# Substitutions in a nanobody against an Anaerococcus SH3 domain protein

The target was an SH3 domain protein from Anaerococcus.

Target sequence: MDIKIRQRTYRDEDNSFSPQLSYLIIEDTKMYSDKDKKSAVDNLDKGSIVKMIDPSDKDFALVDYNGNIGFVEKDVLKDF

Starting nanobody, numbered sequentially along the chain: EVQLVESGGGLVQAGGSLRLSCVASGIDVSNNNLAWYRQPPGNERDWVATINDKLKFYADSVKGRFTVSRDNAKNTLYLQMNSLEPEDTATYYCWDIRRDIWGQGTLVTVSS

Predicted complex (target, then binder):
Amino acid sequence: MDIKIRQRTYRDEDNSFSPQLSYLIIEDTKMYSDKDKKSAVDNLDKGSIVKMIDPSDKDFALVDYNGNIGFVEKDVLKDF
Amino acid sequence: EVQLVESGGGLVQAGGSLRLSCVASGIDVSNNNLAWYRQPPGNERDWVATINDKLKFYADSVKGRFTVSRDNAKNTLYLQMNSLEPEDTATYYCWDIRRDIWGQGTLVTVSS
């Protein structure tokens, strides 16, 4: 499935993320409704696994955690 | 088996509007997050819009012009596209995030 889909891949030093891949949350963090730290709507625990939806922003990624969609800070995401 | 079928694509002049449909079977759109992506000719597939319960999310390039919505009775996800630009030319896909299932796509061509 994923092999058939050409995805935007940002391979610069800061943003080597790909859509539709699963990522690990490496520190307890917040989920936001917007690309703004004032928009917190939920919490995510370290060890959570999320699906990447949109990695294009510099600081925030849009992800899906068990059907709960929101922005998370990219510095807590790690591929695995 | 889950299937997603996109429709509503076509040729439209810049400034025009189209509404895309993604009809789902095997899942309920009310209980599953679906997303719109697009693949411009010769380019990678980019995220466009997603709906989650009461929240709607849009790529910066389409905010204010596109609206994602769903009709649970018809089990259909919609993408209303207004003020279309030639850069919106792409094959538009519906994606089931949880199951990693894609539709076949519907082509939108925006001419100047």

Nothing was measured at the bench: every structure and every outcome was a computational prediction.

1. The first mutant was N52Y in CDR2, where the binder's Asn52 rested against target Ile69. Compared with the starting design, it was expected to reduce affinity. Tyr52 kept the Ile69 contact and both packed against and hydrogen-bonded to target Asn68, while binder Arg98 reached target Asn66. These added contacts did not explain the loss, though the site may prefer a small polar side chain.

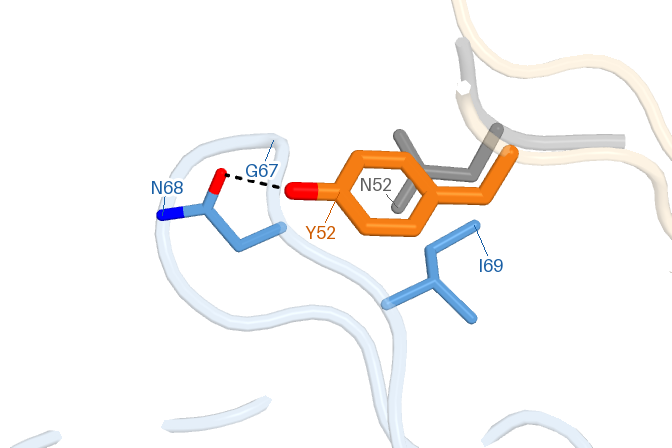
N52Y with target Gly67, Asn68 and Ile69; close-ups show the old side chain in gray, the new one in orange and target residues in blue. Each close-up shows one of several predicted models, with close polar atoms joined by dashes; some don't hold up in repeat predictions, and the text doesn't count them.

2. F57V replaced a CDR2 ring that lay across target Leu62, Ile69, Gly70 and Phe71. This was expected to hurt badly. The mutant could not be placed reliably on the target, probably because a short, branched valine could not cover that hydrophobic patch as the ring had.

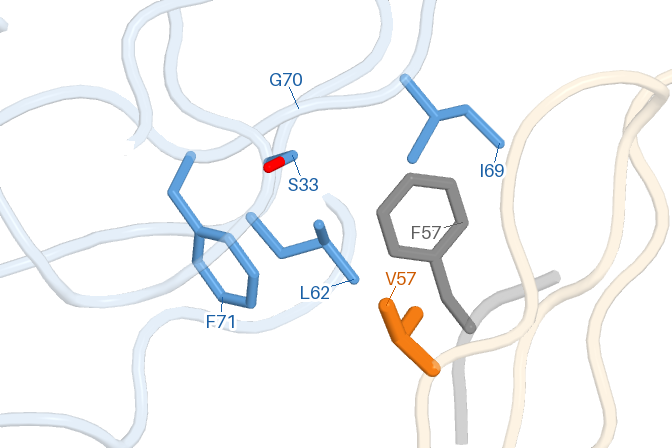
F57V with target Ser33, Leu62, Ile69, Gly70 and Phe71.

3. In CDR3, I101Y changed a residue that had no consistent contact with the target. The substitution was expected to reduce affinity. Tyr101 found no steady partner either, but the binder shifted, its Asn52 gaining a hydrogen bond to the backbone of target Ile69 and its Trp102 leaving target Gln20. The cost was presumably indirect, through the way the loop sat.

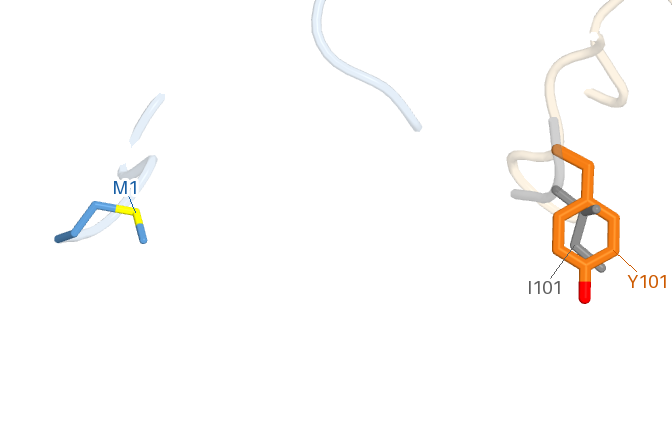
I101Y with target Met1.

4. Next door, D100L removed an aspartate that only grazed target Lys51. Leucine was expected to hurt. It just brushed target Gln20, and the binder moved, forming hydrogen bonds from Asn32 and Asn52 to the target backbone and a salt bridge from Arg98 to target Asp64. Binder Asn33, however, lost its hydrogen bonds to target Asp64 and Gly67 and its contact with Ile69, which may have outweighed those gains.

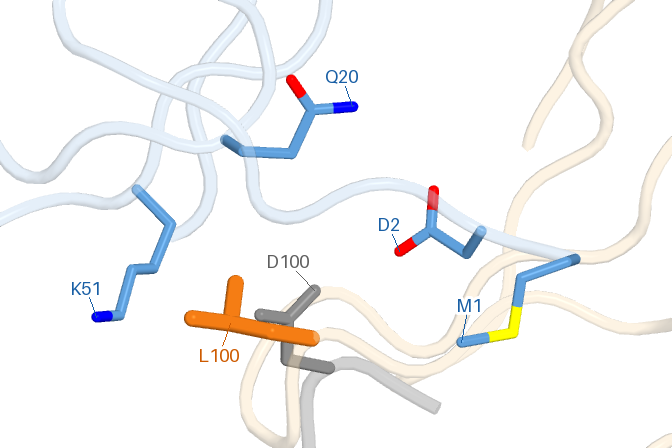
D100L with target Met1, Asp2, Gln20 and Lys51.

5. D100V put valine in place of the same aspartate near target Lys51. Affinity was expected to be greatly reduced, and no dependable binding arrangement emerged. So faint an original contact could not account for this; perhaps branching right beside the backbone distorted CDR3.

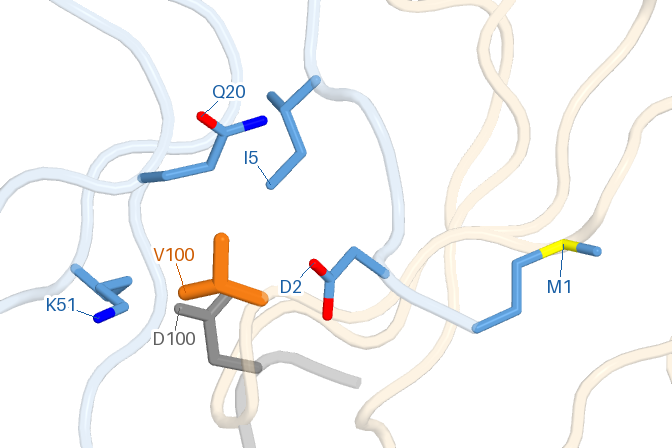
D100V with target Met1, Asp2, Ile5, Gln20 and Lys51.

6. I97E introduced a charge in CDR3, where Ile97 nestled against target Lys51, Ile53 and Asp64. It was expected to hurt severely, and the complex no longer had a well-defined structure. Although glutamate could in principle pair with Lys51, it probably paid heavily for sitting beside the nonpolar Ile53 and the acidic Asp64.

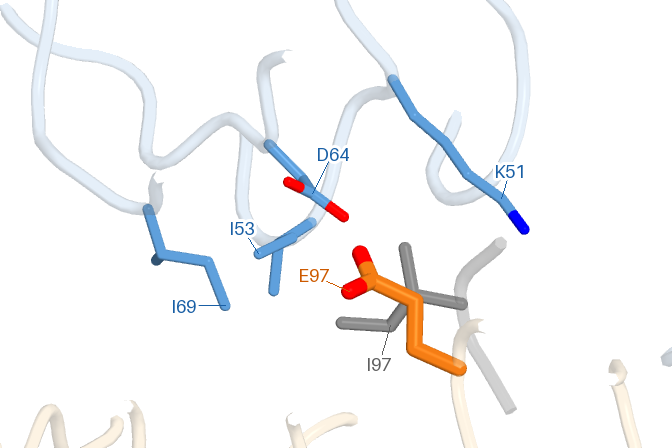
I97E with target Lys51, Ile53, Asp64 and Ile69.

7. N52I swapped the CDR2 asparagine lying on target Ile69 for a hydrophobic residue. This mutant was expected to reduce affinity sharply. It gave no trustworthy complex to inspect, but together with N52Y it suggested that a compact amide suited this position better than a bulkier, greasier group, despite the hydrophobic neighbor.

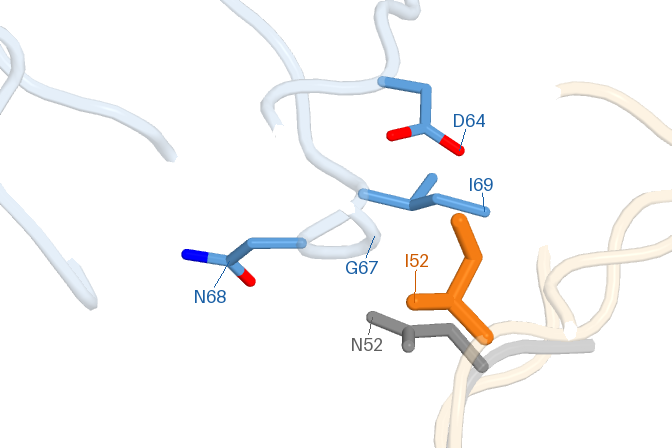
N52I, overlaid on the earlier design's pose, with target Asp64, Gly67, Asn68 and Ile69.

8. T50V exchanged a hydroxyl for a methyl in CDR2, where Thr50 made glancing contact with target Ile53 and Ile69. It was expected to enhance affinity, and the mutant became the best design so far. Val50 settled onto Ile69, and binder Asn52 gained a hydrogen bond to the backbone of target Gly67, although binder Trp95 and Trp102 loosened from target Gln20. A fully nonpolar side chain of the same shape likely matched the isoleucine surface better.

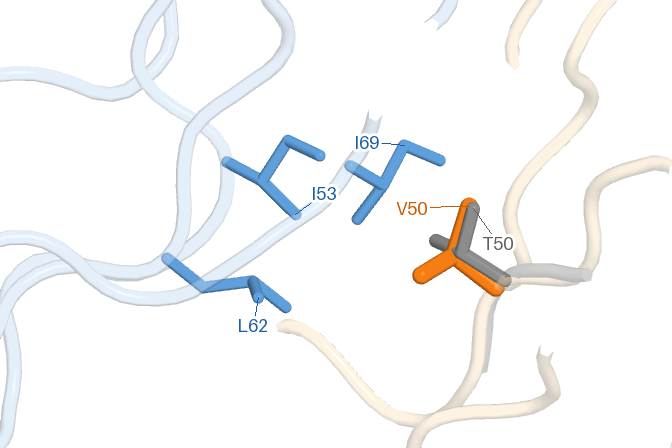
T50V with target Ile53, Leu62 and Ile69.

9. On that background, V50I added one carbon to the valine touching target Ile69. The larger residue was expected to hurt, so Val50 stayed. Ile50 still lay on Ile69, and binder Ile97 gained a backbone hydrogen bond to target Lys51. The contacts offered no explanation, though there may have been room for little more than valine.

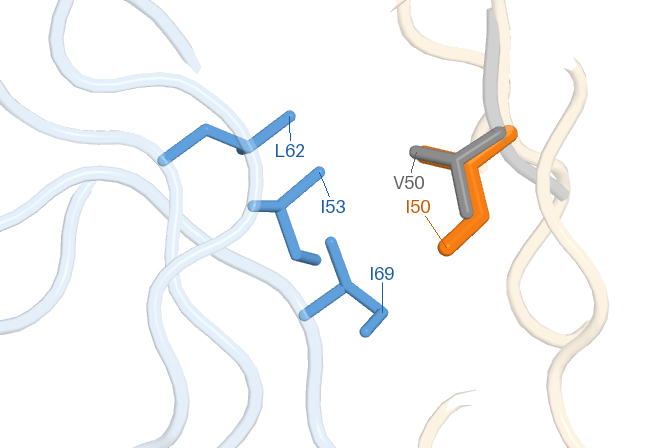
V50I with target Ile53, Leu62 and Ile69.

10. W95Y altered a CDR3 tryptophan that by now only skimmed target Met52. Tyrosine was expected to help and was carried forward, giving T50V+W95Y. The binder repositioned, with its Tyr95 and Trp102 both against target Gln20 and the backbone of its Ile97 hydrogen-bonded to target Lys51. The smaller ring may have let this side of the interface close more snugly.

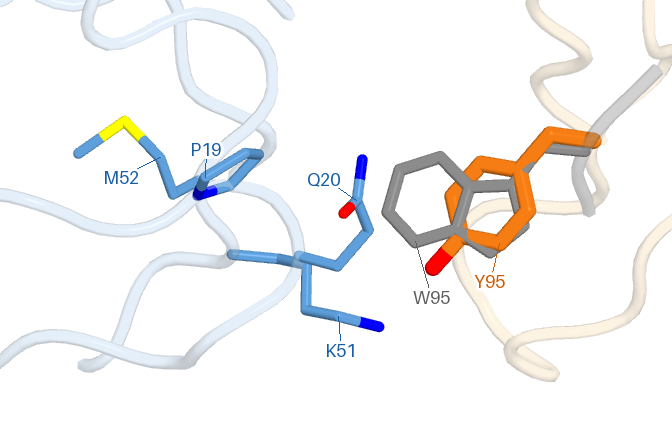
W95Y with target Pro19, Gln20, Lys51 and Met52.

11. F57S removed the CDR2 ring, which in the best design so far touched target Ser33, Leu62, Ile69, Gly70 and Phe71. The change was expected to reduce affinity and was dropped. Ser57 retained only a marginal contact with Leu62, most likely leaving much of the hydrophobic patch uncovered.

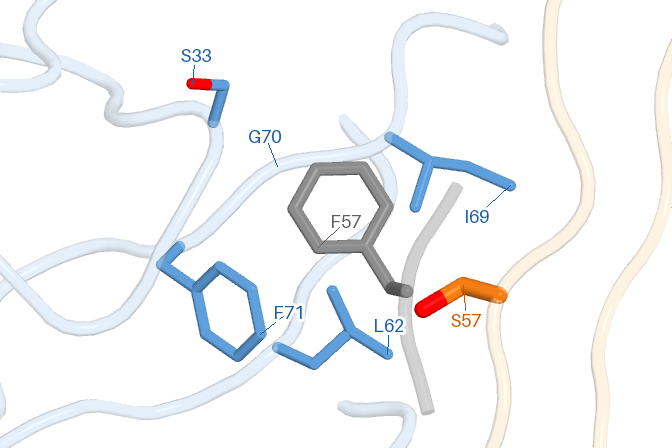
F57S with target Ser33, Leu62, Ile69, Gly70 and Phe71.

12. F57Y added a hydroxyl to the ring covering those same five target residues. It was expected neither to help nor to hurt, and Phe57 was retained. Tyr57 held on to target Leu62, Ile69 and Phe71, though not Ser33 or Gly70, suggesting that an aromatic ring on the three hydrophobic side chains was what counted.

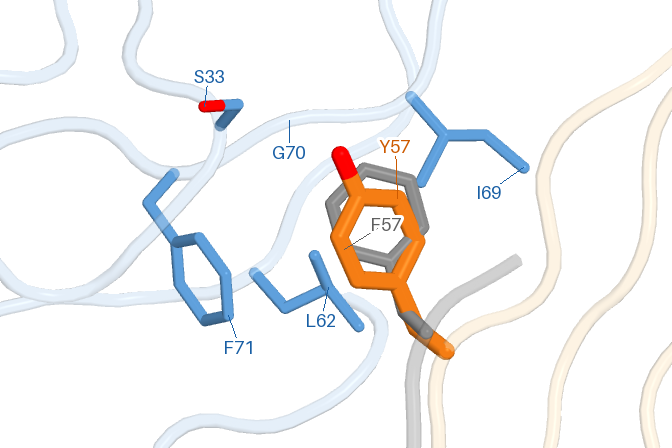
F57Y with target Ser33, Leu62, Ile69, Gly70 and Phe71.

13. I97V shortened the CDR3 residue that leaned on target Lys51, Ile53 and Asp64 and bonded to Lys51 through its backbone. Affinity was expected to stay about level, so Ile97 remained. Val97 kept everything except the Ile53 contact. That contact seemed dispensable, which made charge the likelier problem with the earlier glutamate.

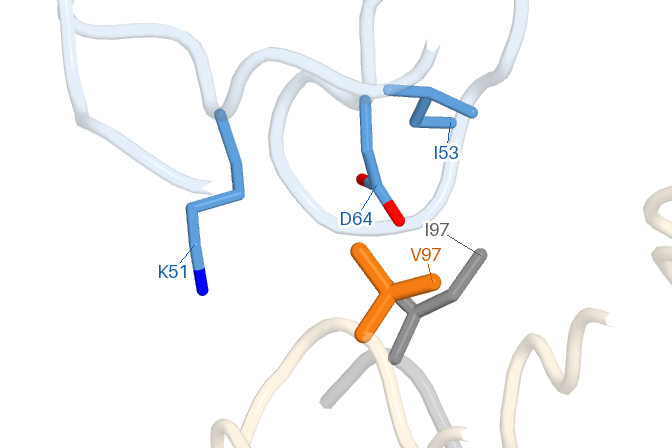
I97V with target Lys51, Ile53 and Asp64.

14. L55R placed a long, basic side chain in CDR2, where Leu55 had scarcely reached target Ser33. Arginine was expected to enhance affinity, making T50V+L55R+W95Y the best design so far. Arg55 lay against both Ser33 and Val41 of the target. No salt bridge appeared, so the benefit plausibly owed more to reach than to charge pairing.

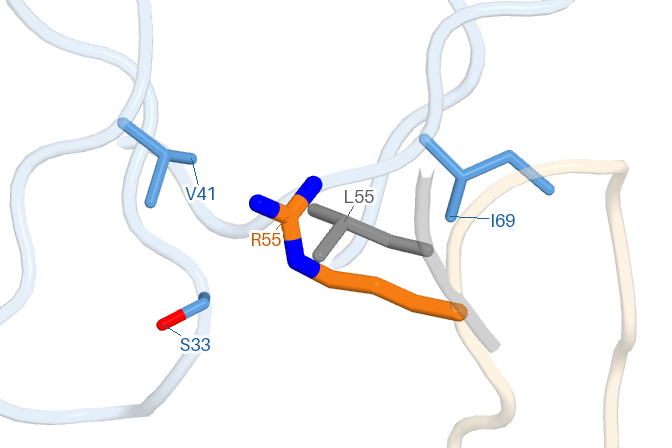
L55R with target Ser33, Val41 and Ile69.

15. With Arg55 in place, F57L substituted an aliphatic side chain for the ring on target Ser33, Leu62, Ile69, Gly70 and Phe71. It was expected to hurt and was not kept. Leu57 lost Gly70 and touched the others only lightly. The binder also shifted, its Arg55 trading target Val41 for a hydrogen bond to the Ile69 backbone. Hydrophobicity apparently was not enough without a broad, flat ring.

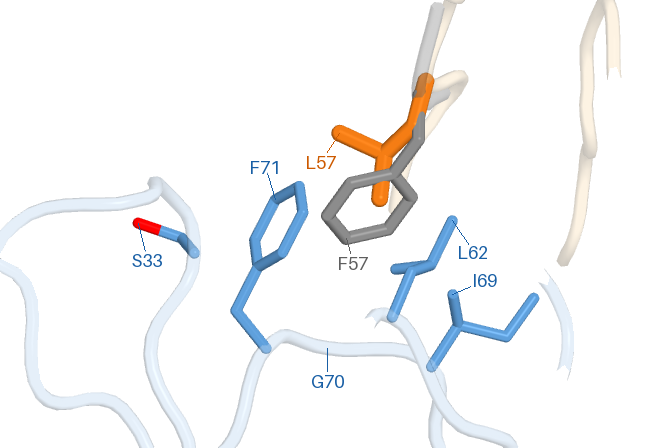
F57L with target Ser33, Leu62, Ile69, Gly70 and Phe71.

16. R98D reversed the charge of a CDR3 arginine that had only slight contact with target Lys51. The reversal was expected to reduce affinity, and Arg98 stayed. Asp98 ended up close to target Asp64, and repulsion between the two probably cost more than was recovered by a new salt bridge from binder Asp100 to target Lys51.

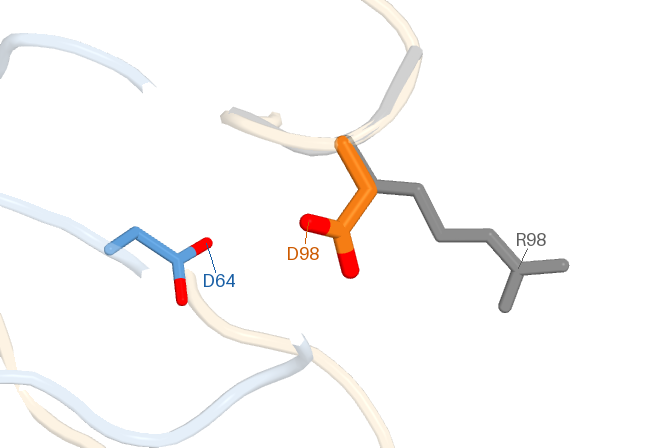
R98D with target Asp64.

17. D100M replaced the CDR3 aspartate, now on the fringe of target Gln20 and Lys51. It was expected to make little difference and was not carried forward. Met100 grazed the same pair, while hydrogen bonds from binder Tyr37 to Gln20 and from the binder's Ile97 backbone to Lys51 disappeared. The charge thus seemed unnecessary. An unbranched chain may have suited the loop better than leucine or valine, although those were tried on the starting design.

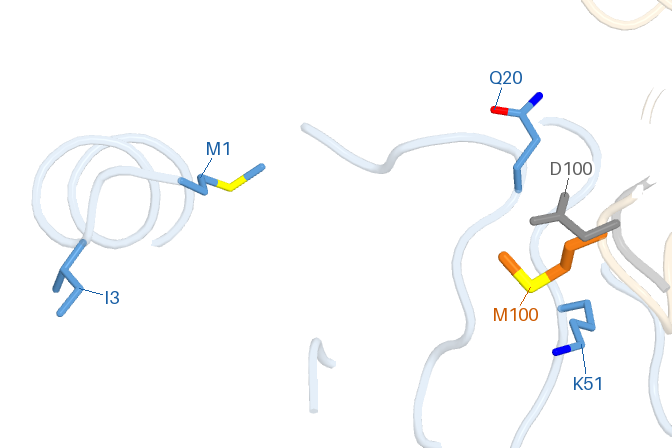
D100M with target Met1, Ile3, Gln20 and Lys51.

The best design overall was T50V+L55R+W95Y, a combination expected to enhance affinity greatly over the starting nanobody, and its interface was predicted with confidence.

Final sequence: EVQLVESGGGLVQAGGSLRLSCVASGIDVSNNNLAWYRQPPGNERDWVAVINDKRKFYADSVKGRFTVSRDNAKNTLYLQMNSLEPEDTATYYCYDIRRDIWGQGTLVTVSS

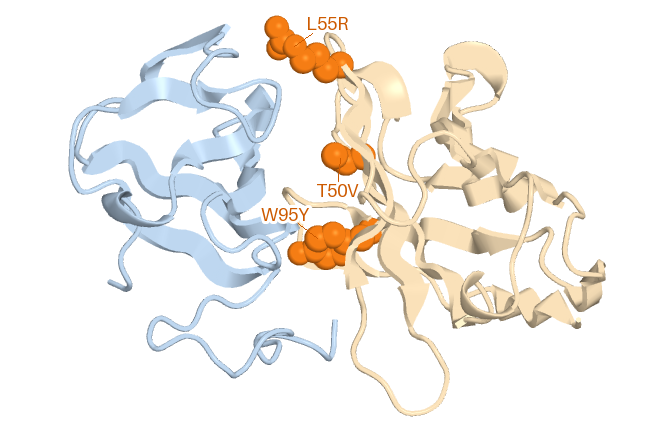
The whole final complex, with the target in pale blue, the binder in pale orange and the side chains that differ from the start as orange spheres.

The predictions favored a binder that covered the target's hydrophobic strand surface of Ile53, Leu62, Ile69 and Phe71. In CDR2, that meant phenylalanine or tyrosine at 57, valine at 50, asparagine at 52 to bond with the backbone of target Gly67, and arginine at 55 to reach target Ser33 and Val41. In CDR3, they favored tyrosine at 95, joining binder Trp102 on target Gln20, and isoleucine or valine at 97. Binder Asn33, Tyr37, Trp47 and Asp60 supplied further hydrogen bonds, packing and a salt bridge to target Lys35, but like Trp102 they were never varied.

The predictions argued against a nonaromatic residue at binder position 57, tyrosine or isoleucine at 52, extra bulk at 50, and acidic side chains at 97 or 98, near target Asp64. They also disfavored leucine or valine at 100 and tyrosine at 101, even though those binder positions hardly met the target.